The target was a pentapeptide repeat-containing protein from Corynebacterium variabile.

Target sequence: MTIRTHHAGAPFVGLDLSGADFTTVDLRPFADTSDLPSGDRLIRADFTSTRLHKARFIGVRAPRAIFDQADLTDADCTGADFTQTYAPAAKFTRADLTDADFTGADLTGADFTDATVTGADFTDAYLAGATGLDRT

Starting nanobody (VHH), numbered sequentially along the chain: QVQLQESGGGLVQPGGSLRLSCAASGSTVSGNMVGWYRQAPGKQREPVAISLSNGITGYAEPVKGRFTISRDNAQNKVYLQMNSLKPEDTAVYYCWLYDFSRRTPSWGQGTQVTVSS

Co-folded model of the target and the binder:
């Protein structure tokens, strides 16, 4: 079992990217060639503790990305691919998550207060302690 | 394959400025993600600034408003303008490039920045 760590190639940790436009950006996991002599080790895009107020994630390809304690308050995440993300305690307060795909995501303790979740897919997501989510 | 060479580091007094330069070969700055990391003695390497493939930039909170990342796609270079330098900015600064077609990051050798009176 390989323990995943914050590697220096994970470019977003702790940055202020408020207002950043990631529309359709490809953030699928990438290889860390510094550590891959005989096997592949994939590094996930890492937004741990990143400030993303009003950021645009429209149609972003971010499967398996890390949003641990990320702050996406007021972000536009329409149509985002957030499948299998690790997003405990992430703030999606007032985010537009229309048609976002959270299939298989870990959303433990995430805050969806006043988010728009029309058409969002939470199939197999882990939602223990999540707030503000109405699945009706 | 991808090679990144930093330059422009040195010794500077507090409040001073430096401009770091990074020349890339084997990949292009245009169309890829680029950034700067730093590592102070006894600390982990940490991100400082990033420029996304569409030109959007982000900064670590301690450097926001003081540092500016920029690109020169024609010369295949990345820059970090560092103003109002403080002793806590003392570190080895590394250029970084993520090549989307190869899906791999690359690192420069680093350039030392020392802010001391």
């Amino acid at each position: 079992m390989t323990i995943r760590t914050h590697h220096a190639g994970a470019p977003f940790v702790g940055l202020d990217l408020s207002g950043a436009d990631f529309t359709t950006v490809d953030l699928r996991p990438f290889a860390d060639t510094s550590d891959l002599p005989s096997g592949d080790r994939l590094i996930r895009a890492d937004f741990t503790s990143t400030r993303l107020h009003k950021a645009r994630f429209i149609g972003v390809r971010a499967p398996r990305a890390i949003f641990d304690q990320a702050d996406l308050t007021d972000a536009d995440c329409t149509g985002a691919d957030f499948t299998q993300t690790y997003a405990p305690a992430a703030k999606f307060t007032r985010a537009d998550l229309t048609d976002a795909d959270f299939t298989g995501a870990d959303l433990t303790g995430a805050d969806f207060t006043d988010a728009t979740v029309t058409g969002a897919d939470f199939t197999d997501a882990y939602l223990a302690g999540a707030t503000g989510l109405d699945r009706t | 394959q991808v090679q990144l060479q930093e330059s422009g580091g040195g010794l500077v007094q507090p409040g001073g400025s430096l401009r770091l330069s990074c020349a890339a070969s084997g990949s292009t700055v245009s169309g890829n993600m680029v950034g700067w990391y730093r590592q102070a003695p006894g600390k982990q390497r940490e991100p400082v600034a990033i420029s996304l493939s569409n030109g959007i930039t982000g900064y670590a909170e301690p450097v926001k408003g003081r540092f500016t990342i920029s690109r020169d796609n024609a010369q295949n270079k990345v820059y970090l303008q560092m103003n109002s330098l403080k002793p806590e900015d003392t570190a080895v600064y590394y250029c970084w490039l993520y090549d989307f077609s190869r899906r791999t990051p690359s690192w420069g050798q680093g350039t030392q920045v020392t802010v001391s009176s």

All structures and binding effects described here were computed rather than measured.

Trial 1 put phenylalanine in place of Tyr59 in CDR2 of the starting nanobody, the first template. Tyr59 made a backbone-to-backbone hydrogen bond with target Asp16. Predicted binding was essentially unchanged, and the template was kept. Phenylalanine preserved the bond, although binder Ile50 lost its contact with target Pro11. The tyrosine hydroxyl appeared dispensable, as would suit a contact made through the main chain.

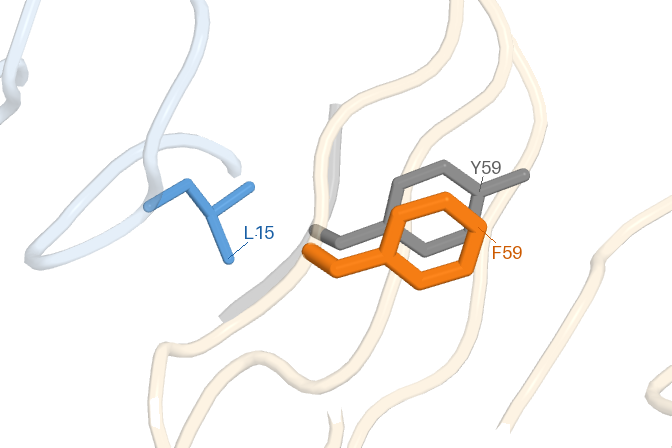
Phenylalanine (orange) in place of Tyr59 (gray), with target Leu15 (blue). These views use one predicted model apiece and draw its polar contacts as dashes; the text counts only contacts that most of the models share.

Trial 2 tested phenylalanine in place of Ile50, a CDR2 residue that rested against target Pro11, Phe12 and Leu15. The mutation reduced predicted binding and was dropped. The variant could not be placed reliably on the target, so its contacts were unknown. A rigid aromatic ring may have been too large for the hydrophobic space that isoleucine filled.

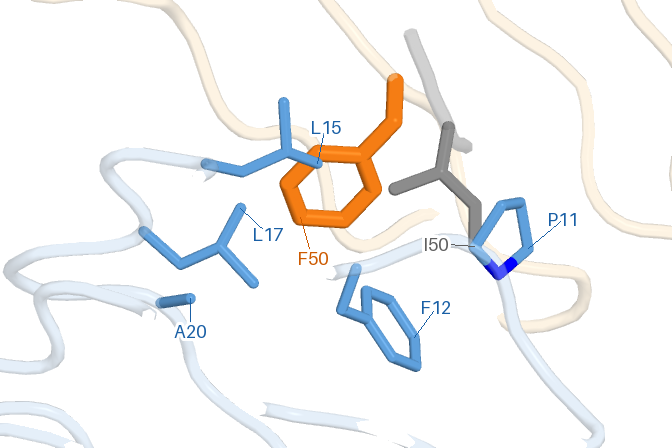
Phenylalanine in place of Ile50, with target Pro11, Phe12, Leu15, Leu17 and Ala20.

Trial 3 introduced phenylalanine in place of Gly58 in CDR2, where the glycine only grazed target Leu15, Asp16 and Leu17. Predicted binding was reduced, and glycine stayed. No dependable model of the complex emerged. One possibility was that the lack of a side chain let this part of the binder lie close to the target, leaving little room for a ring.

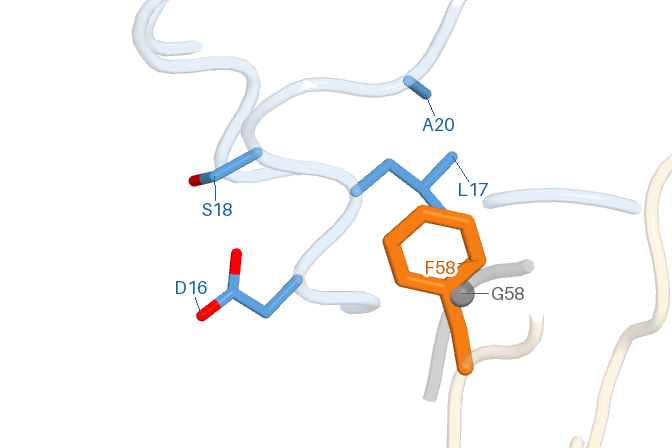
Phenylalanine in place of Gly58, with target Asp16, Leu17, Ser18 and Ala20.

Trial 4 put methionine in place of Gly58, beside the same target stretch from Leu15 to Leu17. This reduced predicted binding and was not kept. The binding arrangement was again uncertain. Since methionine is flexible and unbranched, the result suggested that the difficulty lay in added bulk generally, beyond the stiffness of a ring.

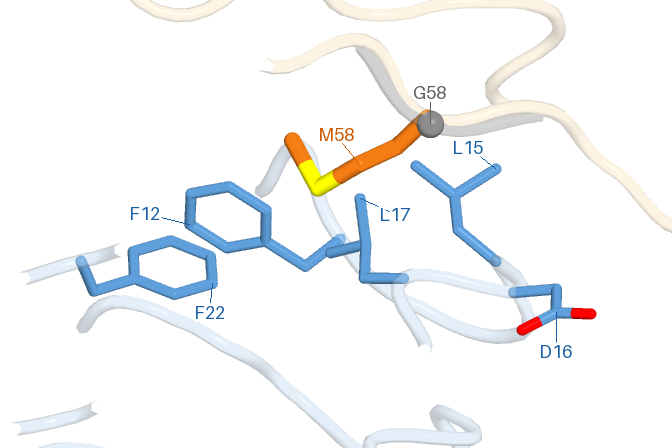
Methionine in place of Gly58, laid onto the template's pose, with target Phe12, Leu15, Asp16, Leu17 and Phe22.

Trial 5 tested serine in place of Pro105 in CDR3, where proline lay against target Phe30 and Asp32. Predicted binding was greatly improved, and this variant became the template. Ser105 kept the Phe30 contact, paired its backbone with those of target Ala31 and Thr33, and made a further backbone hydrogen bond to Thr33. Binder Ser106 gained a hydrogen bond to target Thr33 and binder Trp107 one to target Asp32, while binder Ile50 lost touch with target Pro11. Proline has no amide hydrogen and restricts the backbone, so removing it probably freed this stretch to pair with the target chain.

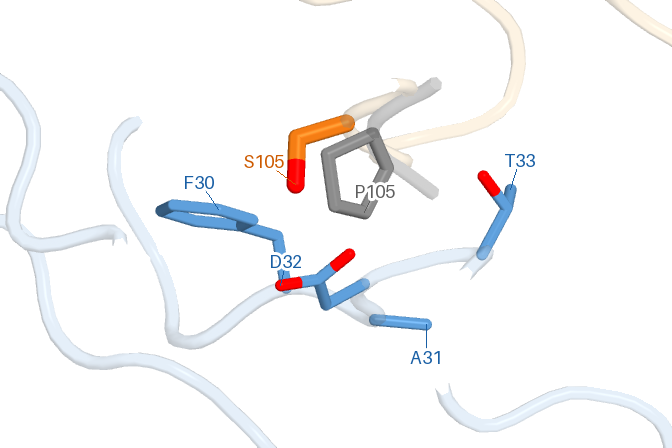
Serine in place of Pro105, with target Phe30, Ala31, Asp32 and Thr33.

Trial 6 introduced histidine in place of Ser105, which touched target Phe30 and was hydrogen-bonded to Ala31 and Thr33. Relative to the new template, predicted binding was reduced, so serine remained. Histidine retained these interactions and also reached target Gly9 and Asp32, but binder Trp107 lost its hydrogen bond to Asp32. The extra contact brought no net benefit, perhaps because a bulky polar ring fitted poorly here.

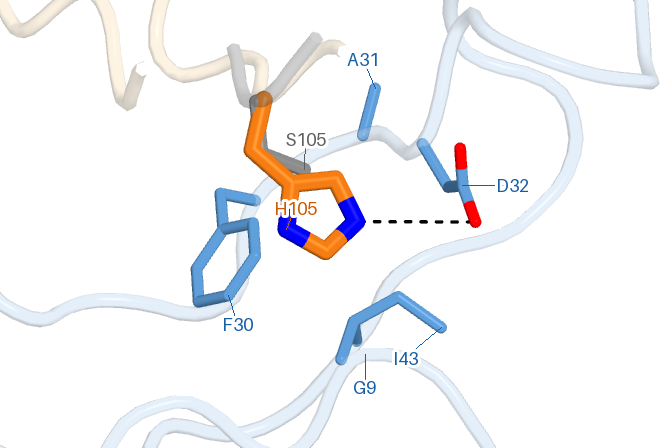
Histidine in place of Ser105, with target Gly9, Phe30, Ala31, Asp32 and Ile43.

Trial 7 put arginine in place of Ser105, again at the contact with target Phe30, Ala31 and Thr33. Predicted binding was sharply reduced, and the mutation was discarded. Arginine kept the backbone pairing and the Phe30 contact, though not the additional bond to Thr33. It also lay against target Gly9, hydrogen-bonded to its backbone and formed a salt bridge with target Asp32. These attractive-looking contacts did not explain the result; the cost of confining a long charged side chain and stripping away its water may have outweighed them.

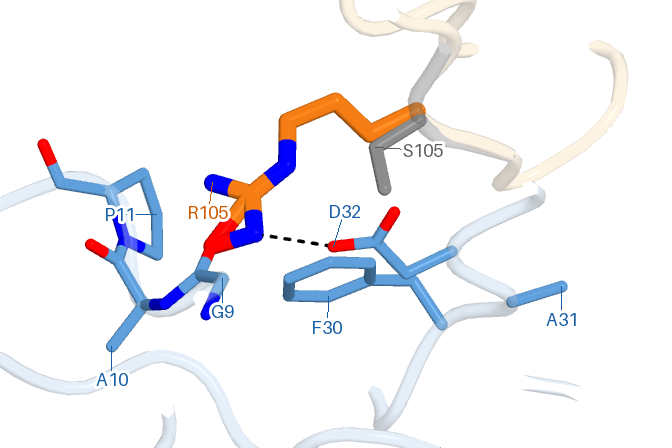
Arginine in place of Ser105, with target Gly9, Ala10, Pro11, Phe30, Ala31 and Asp32.

Trial 8 tested glutamate in place of Leu52, a CDR2 residue in contact with target Ala20 and Phe22. The result was reduced predicted binding, and leucine was retained. Glutamate left both partners for target Asp21, touching it and hydrogen-bonding to its backbone. Elsewhere, binder Arg103 met target Phe30 and binder Ser105 bonded to target Asp32, while binder Trp107 lost contact with target Gly9. The new interactions probably did not repay the loss of nonpolar packing against Phe22.

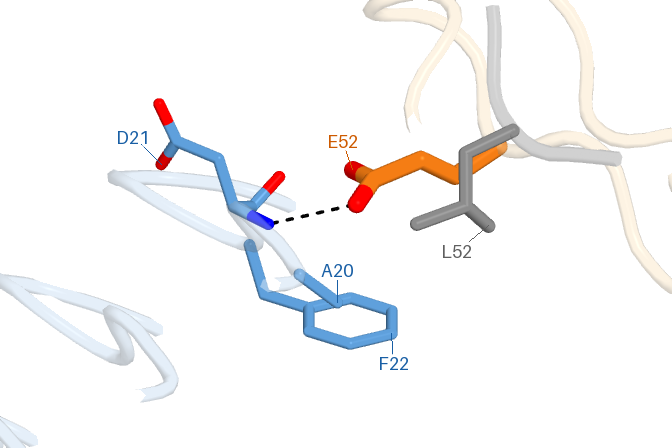
Glutamate in place of Leu52, with target Ala20, Asp21 and Phe22.

Trial 9 introduced phenylalanine in place of Tyr98, which sat in CDR3 against target Phe30. Predicted binding was improved, and the mutation joined Ser105 in the template. The ring still met Phe30, while binder Arg103 exchanged its hydrogen bond to the backbone of target Pro29 for bonds to the backbones of Asp26 and Arg28. Removing the hydroxyl may have suited the nonpolar contact and let the binder's arginine settle more favorably.

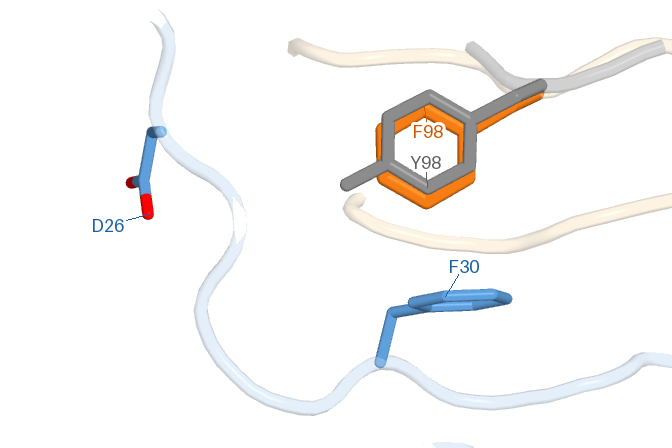
Phenylalanine in place of Tyr98, with target Asp26 and Phe30.

Trial 10 put asparagine in place of Tyr59, whose backbone was bonded to that of target Asp16. This greatly reduced predicted binding, and the template stood. The backbone bond persisted, so the contacts offered no explanation. Asparagine may have supported the local conformation of the nanobody less well than a longer side chain.

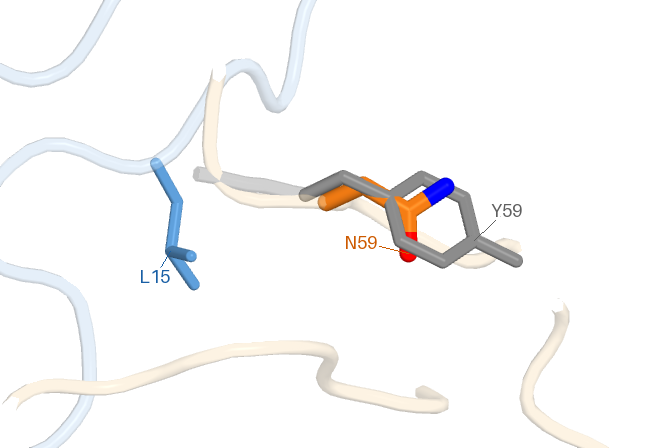
Asparagine in place of Tyr59, with target Leu15.

Trial 11 tested aspartate in place of Ile56, a CDR2 residue that leaned on target Ala20. With predicted binding improved, Asp56 was carried forward alongside Phe98 and Ser105. Aspartate kept the Ala20 contact and added a hydrogen bond to the backbone of target Asp21, and binder Ile50 regained its contact with target Pro11. A short carboxylate can accept a hydrogen bond from a backbone amide, which probably explained why an acidic residue helped even beside an acidic target residue.

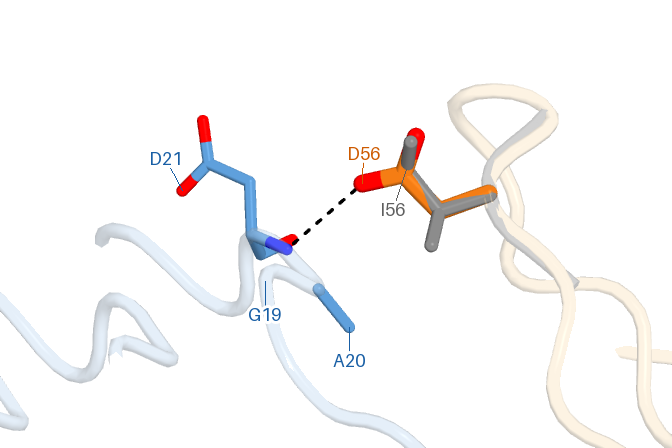
Aspartate in place of Ile56, with target Gly19, Ala20 and Asp21.

Trial 12 introduced leucine in place of Ser105, which still touched target Phe30 and bonded to Ala31 and Thr33. Predicted binding was about the same, so the template kept serine. Leucine preserved those interactions and reached target Gly9. However, binder Ile50 and Thr104 lost their contacts with target Pro11 and Ala31, respectively, and binder Trp107 lost its bond to target Asp32. Added nonpolar packing may have offset these losses. Because the Trp107 bond had also vanished with histidine, its loss alone seemed unlikely to explain that earlier result.

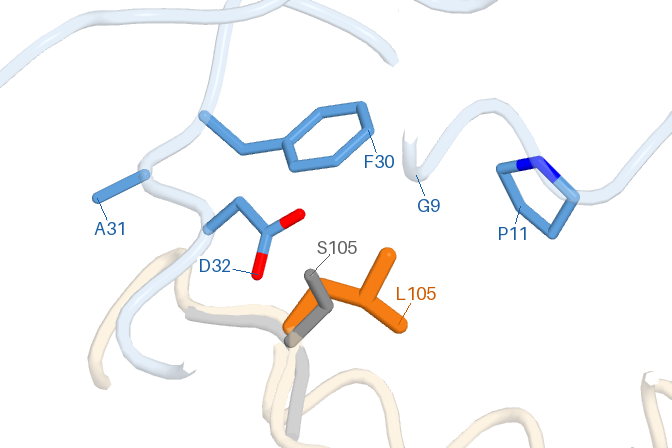
Leucine in place of Ser105, with target Gly9, Pro11, Phe30, Ala31 and Asp32.

Trial 13 put lysine in place of Tyr59, the backbone partner of target Asp16. The mutation left predicted binding effectively unchanged and was not adopted. Lysine maintained the backbone bond but formed no salt bridge with Asp16. An aromatic ring therefore seemed unnecessary here, and the penalty for asparagine probably reflected something other than the missing ring.

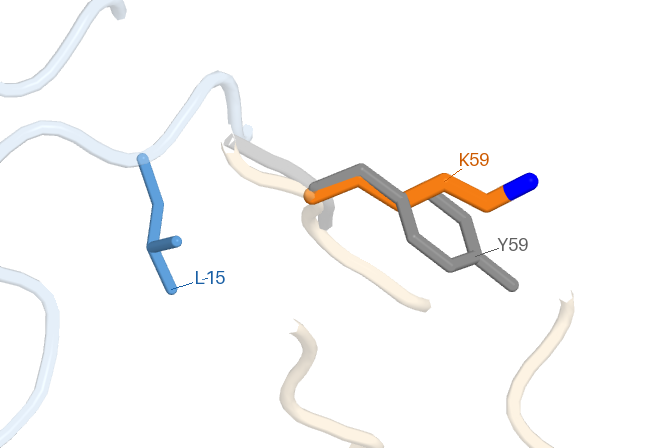
Lysine in place of Tyr59, with target Leu15.

Trial 14 tested arginine in place of Leu52, which in this template rested on target Phe22. Predicted binding was strongly reduced, and leucine stayed. Arginine found no stable partner on the target, and the nanobody moved to a different pose. Together with the glutamate result, this suggested that the surface around Phe22 favored a hydrophobic side chain over a charge of either sign.

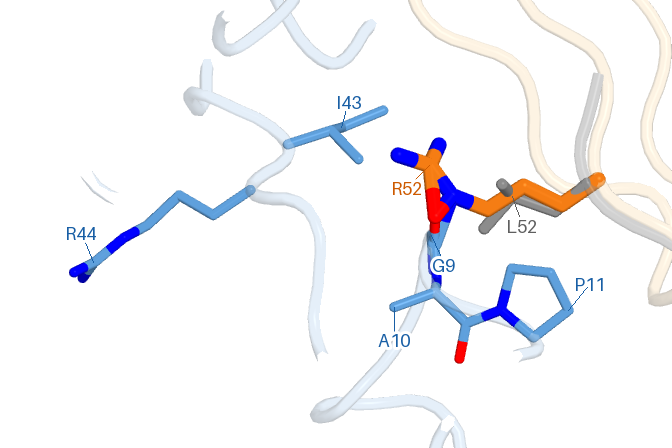
Arginine in place of Leu52, with the template laid onto the variant's pose and target Gly9, Ala10, Pro11, Ile43 and Arg44 drawn.

Trial 15 introduced phenylalanine in place of Gly58, now in the template carrying Asp56, Phe98 and Ser105. The glycine still only brushed target Leu15, Asp16 and Leu17. Predicted binding was greatly reduced, and the variant was set aside. The ring contacted target Leu17 and Ala20, binder Tyr37 bonded to the backbone of target Pro11, and binder Ser105 touched target Asp32. Against this, binder Pro47 and Ile50 parted from target Val13 and Pro11, respectively, and binder Asn54 lost its bond to the backbone of target Asp21. The ring probably acted as a wedge, gaining contacts at its neighbors' expense.

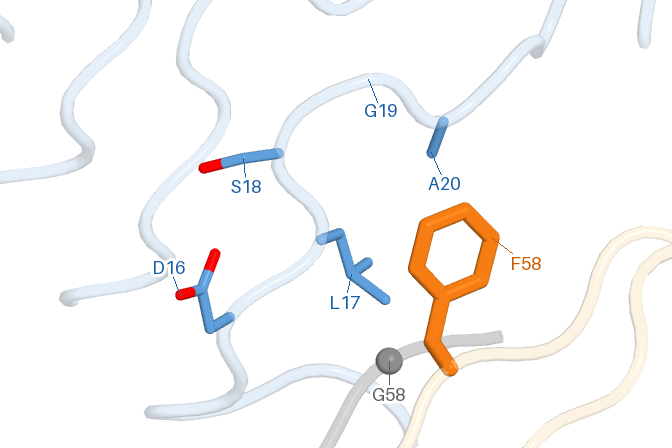
Phenylalanine in place of Gly58, with target Asp16, Leu17, Ser18, Gly19 and Ala20.

Trial 16 put glutamine in place of Gly58, at the same light contact with target Leu15 through Leu17. This left predicted binding far lower, so glycine remained. Glutamine touched target Asp16, and the nanobody shifted. Binder Pro47 lost target Val13, and binder Ile50 lost target Pro11 and Phe12. Instead, binder Met33 met target Leu17, binder Phe98 met target Phe12, and binder Arg45 bonded to the backbone of target Gly9. With aromatic, flexible nonpolar and polar replacements all disfavored, lack of space was the likeliest common cause.

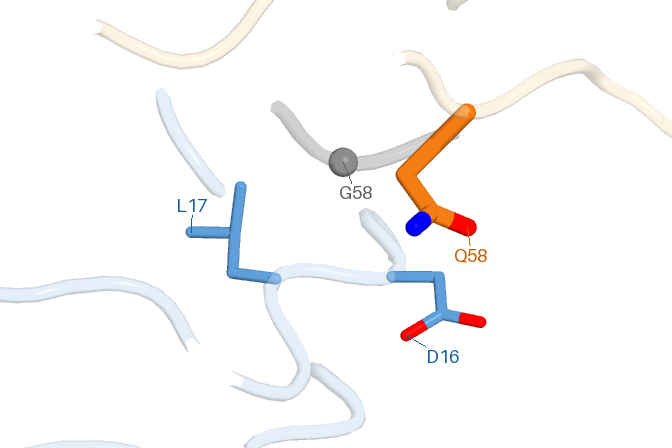
Glutamine in place of Gly58, with target Asp16 and Leu17.

Trial 17 tested glutamate in place of Arg103 in CDR3. The arginine lay against target Asp26 and Arg28, hydrogen-bonded to both backbones, formed a salt bridge with Asp26 and paired its own backbone with target Ala31, though it also brought a positive charge close to Arg28. Predicted binding was severely reduced, and arginine was kept. Glutamate touched only target Phe30. Binder Thr104 lost target Ala31 and Thr33, and binder Ser105 lost Phe30, while binder Tyr37 gained a bond to the backbone of target Pro11. The arginine's network probably anchored the loop and was worth much more than relief from the nearby like charge.

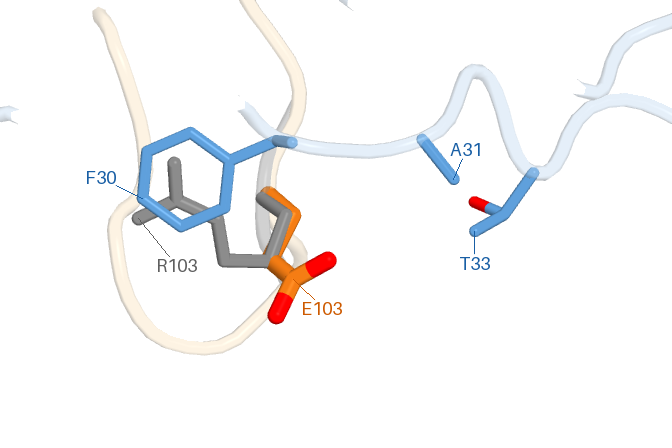
Glutamate in place of Arg103, with the template laid onto the variant's pose and target Phe30, Ala31 and Thr33 drawn.

The best design was the template established in trial 11, with aspartate in place of Ile56, phenylalanine in place of Tyr98 and serine in place of Pro105. Its predicted binding was greatly improved over the starting nanobody, and its interface was modelled with confidence.

Final sequence: QVQLQESGGGLVQPGGSLRLSCAASGSTVSGNMVGWYRQAPGKQREPVAISLSNGDTGYAEPVKGRFTISRDNAQNKVYLQMNSLKPEDTAVYYCWLFDFSRRTSSWGQGTQVTVSS

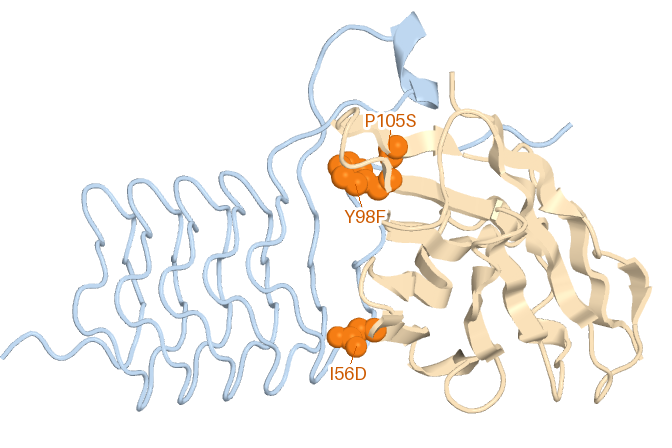
The whole final complex, with the target pale blue, the binder pale orange and the side chains that differ from the start as orange spheres.

Overall, the predictions favored a binder that hydrogen-bonded to the backbone of the target's loops while covering their hydrophobic side chains. The largest gain came at binder position 105, where the backbone needed to be free to pair with target Ala31 and Thr33. Serine served well and leucine about equally, whereas proline, histidine and arginine were disfavored. Elsewhere in CDR3, the predictions preferred phenylalanine to tyrosine at 98, against target Phe30, and arginine to glutamate at 103, against target Asp26 and Arg28.

In CDR2, they favored the aliphatic Ile50 and Leu52 over the target's Pro11, Phe12, Leu15 and Phe22, aspartate at 56 to reach the backbone of target Asp21, and glycine at 58. Binder position 59 met the target through its backbone and accepted tyrosine, phenylalanine or lysine, but not asparagine. The other changes to avoid were a phenylalanine ring at 50, a charge at 52 and added bulk at 58, even where the new side chain made contacts of its own.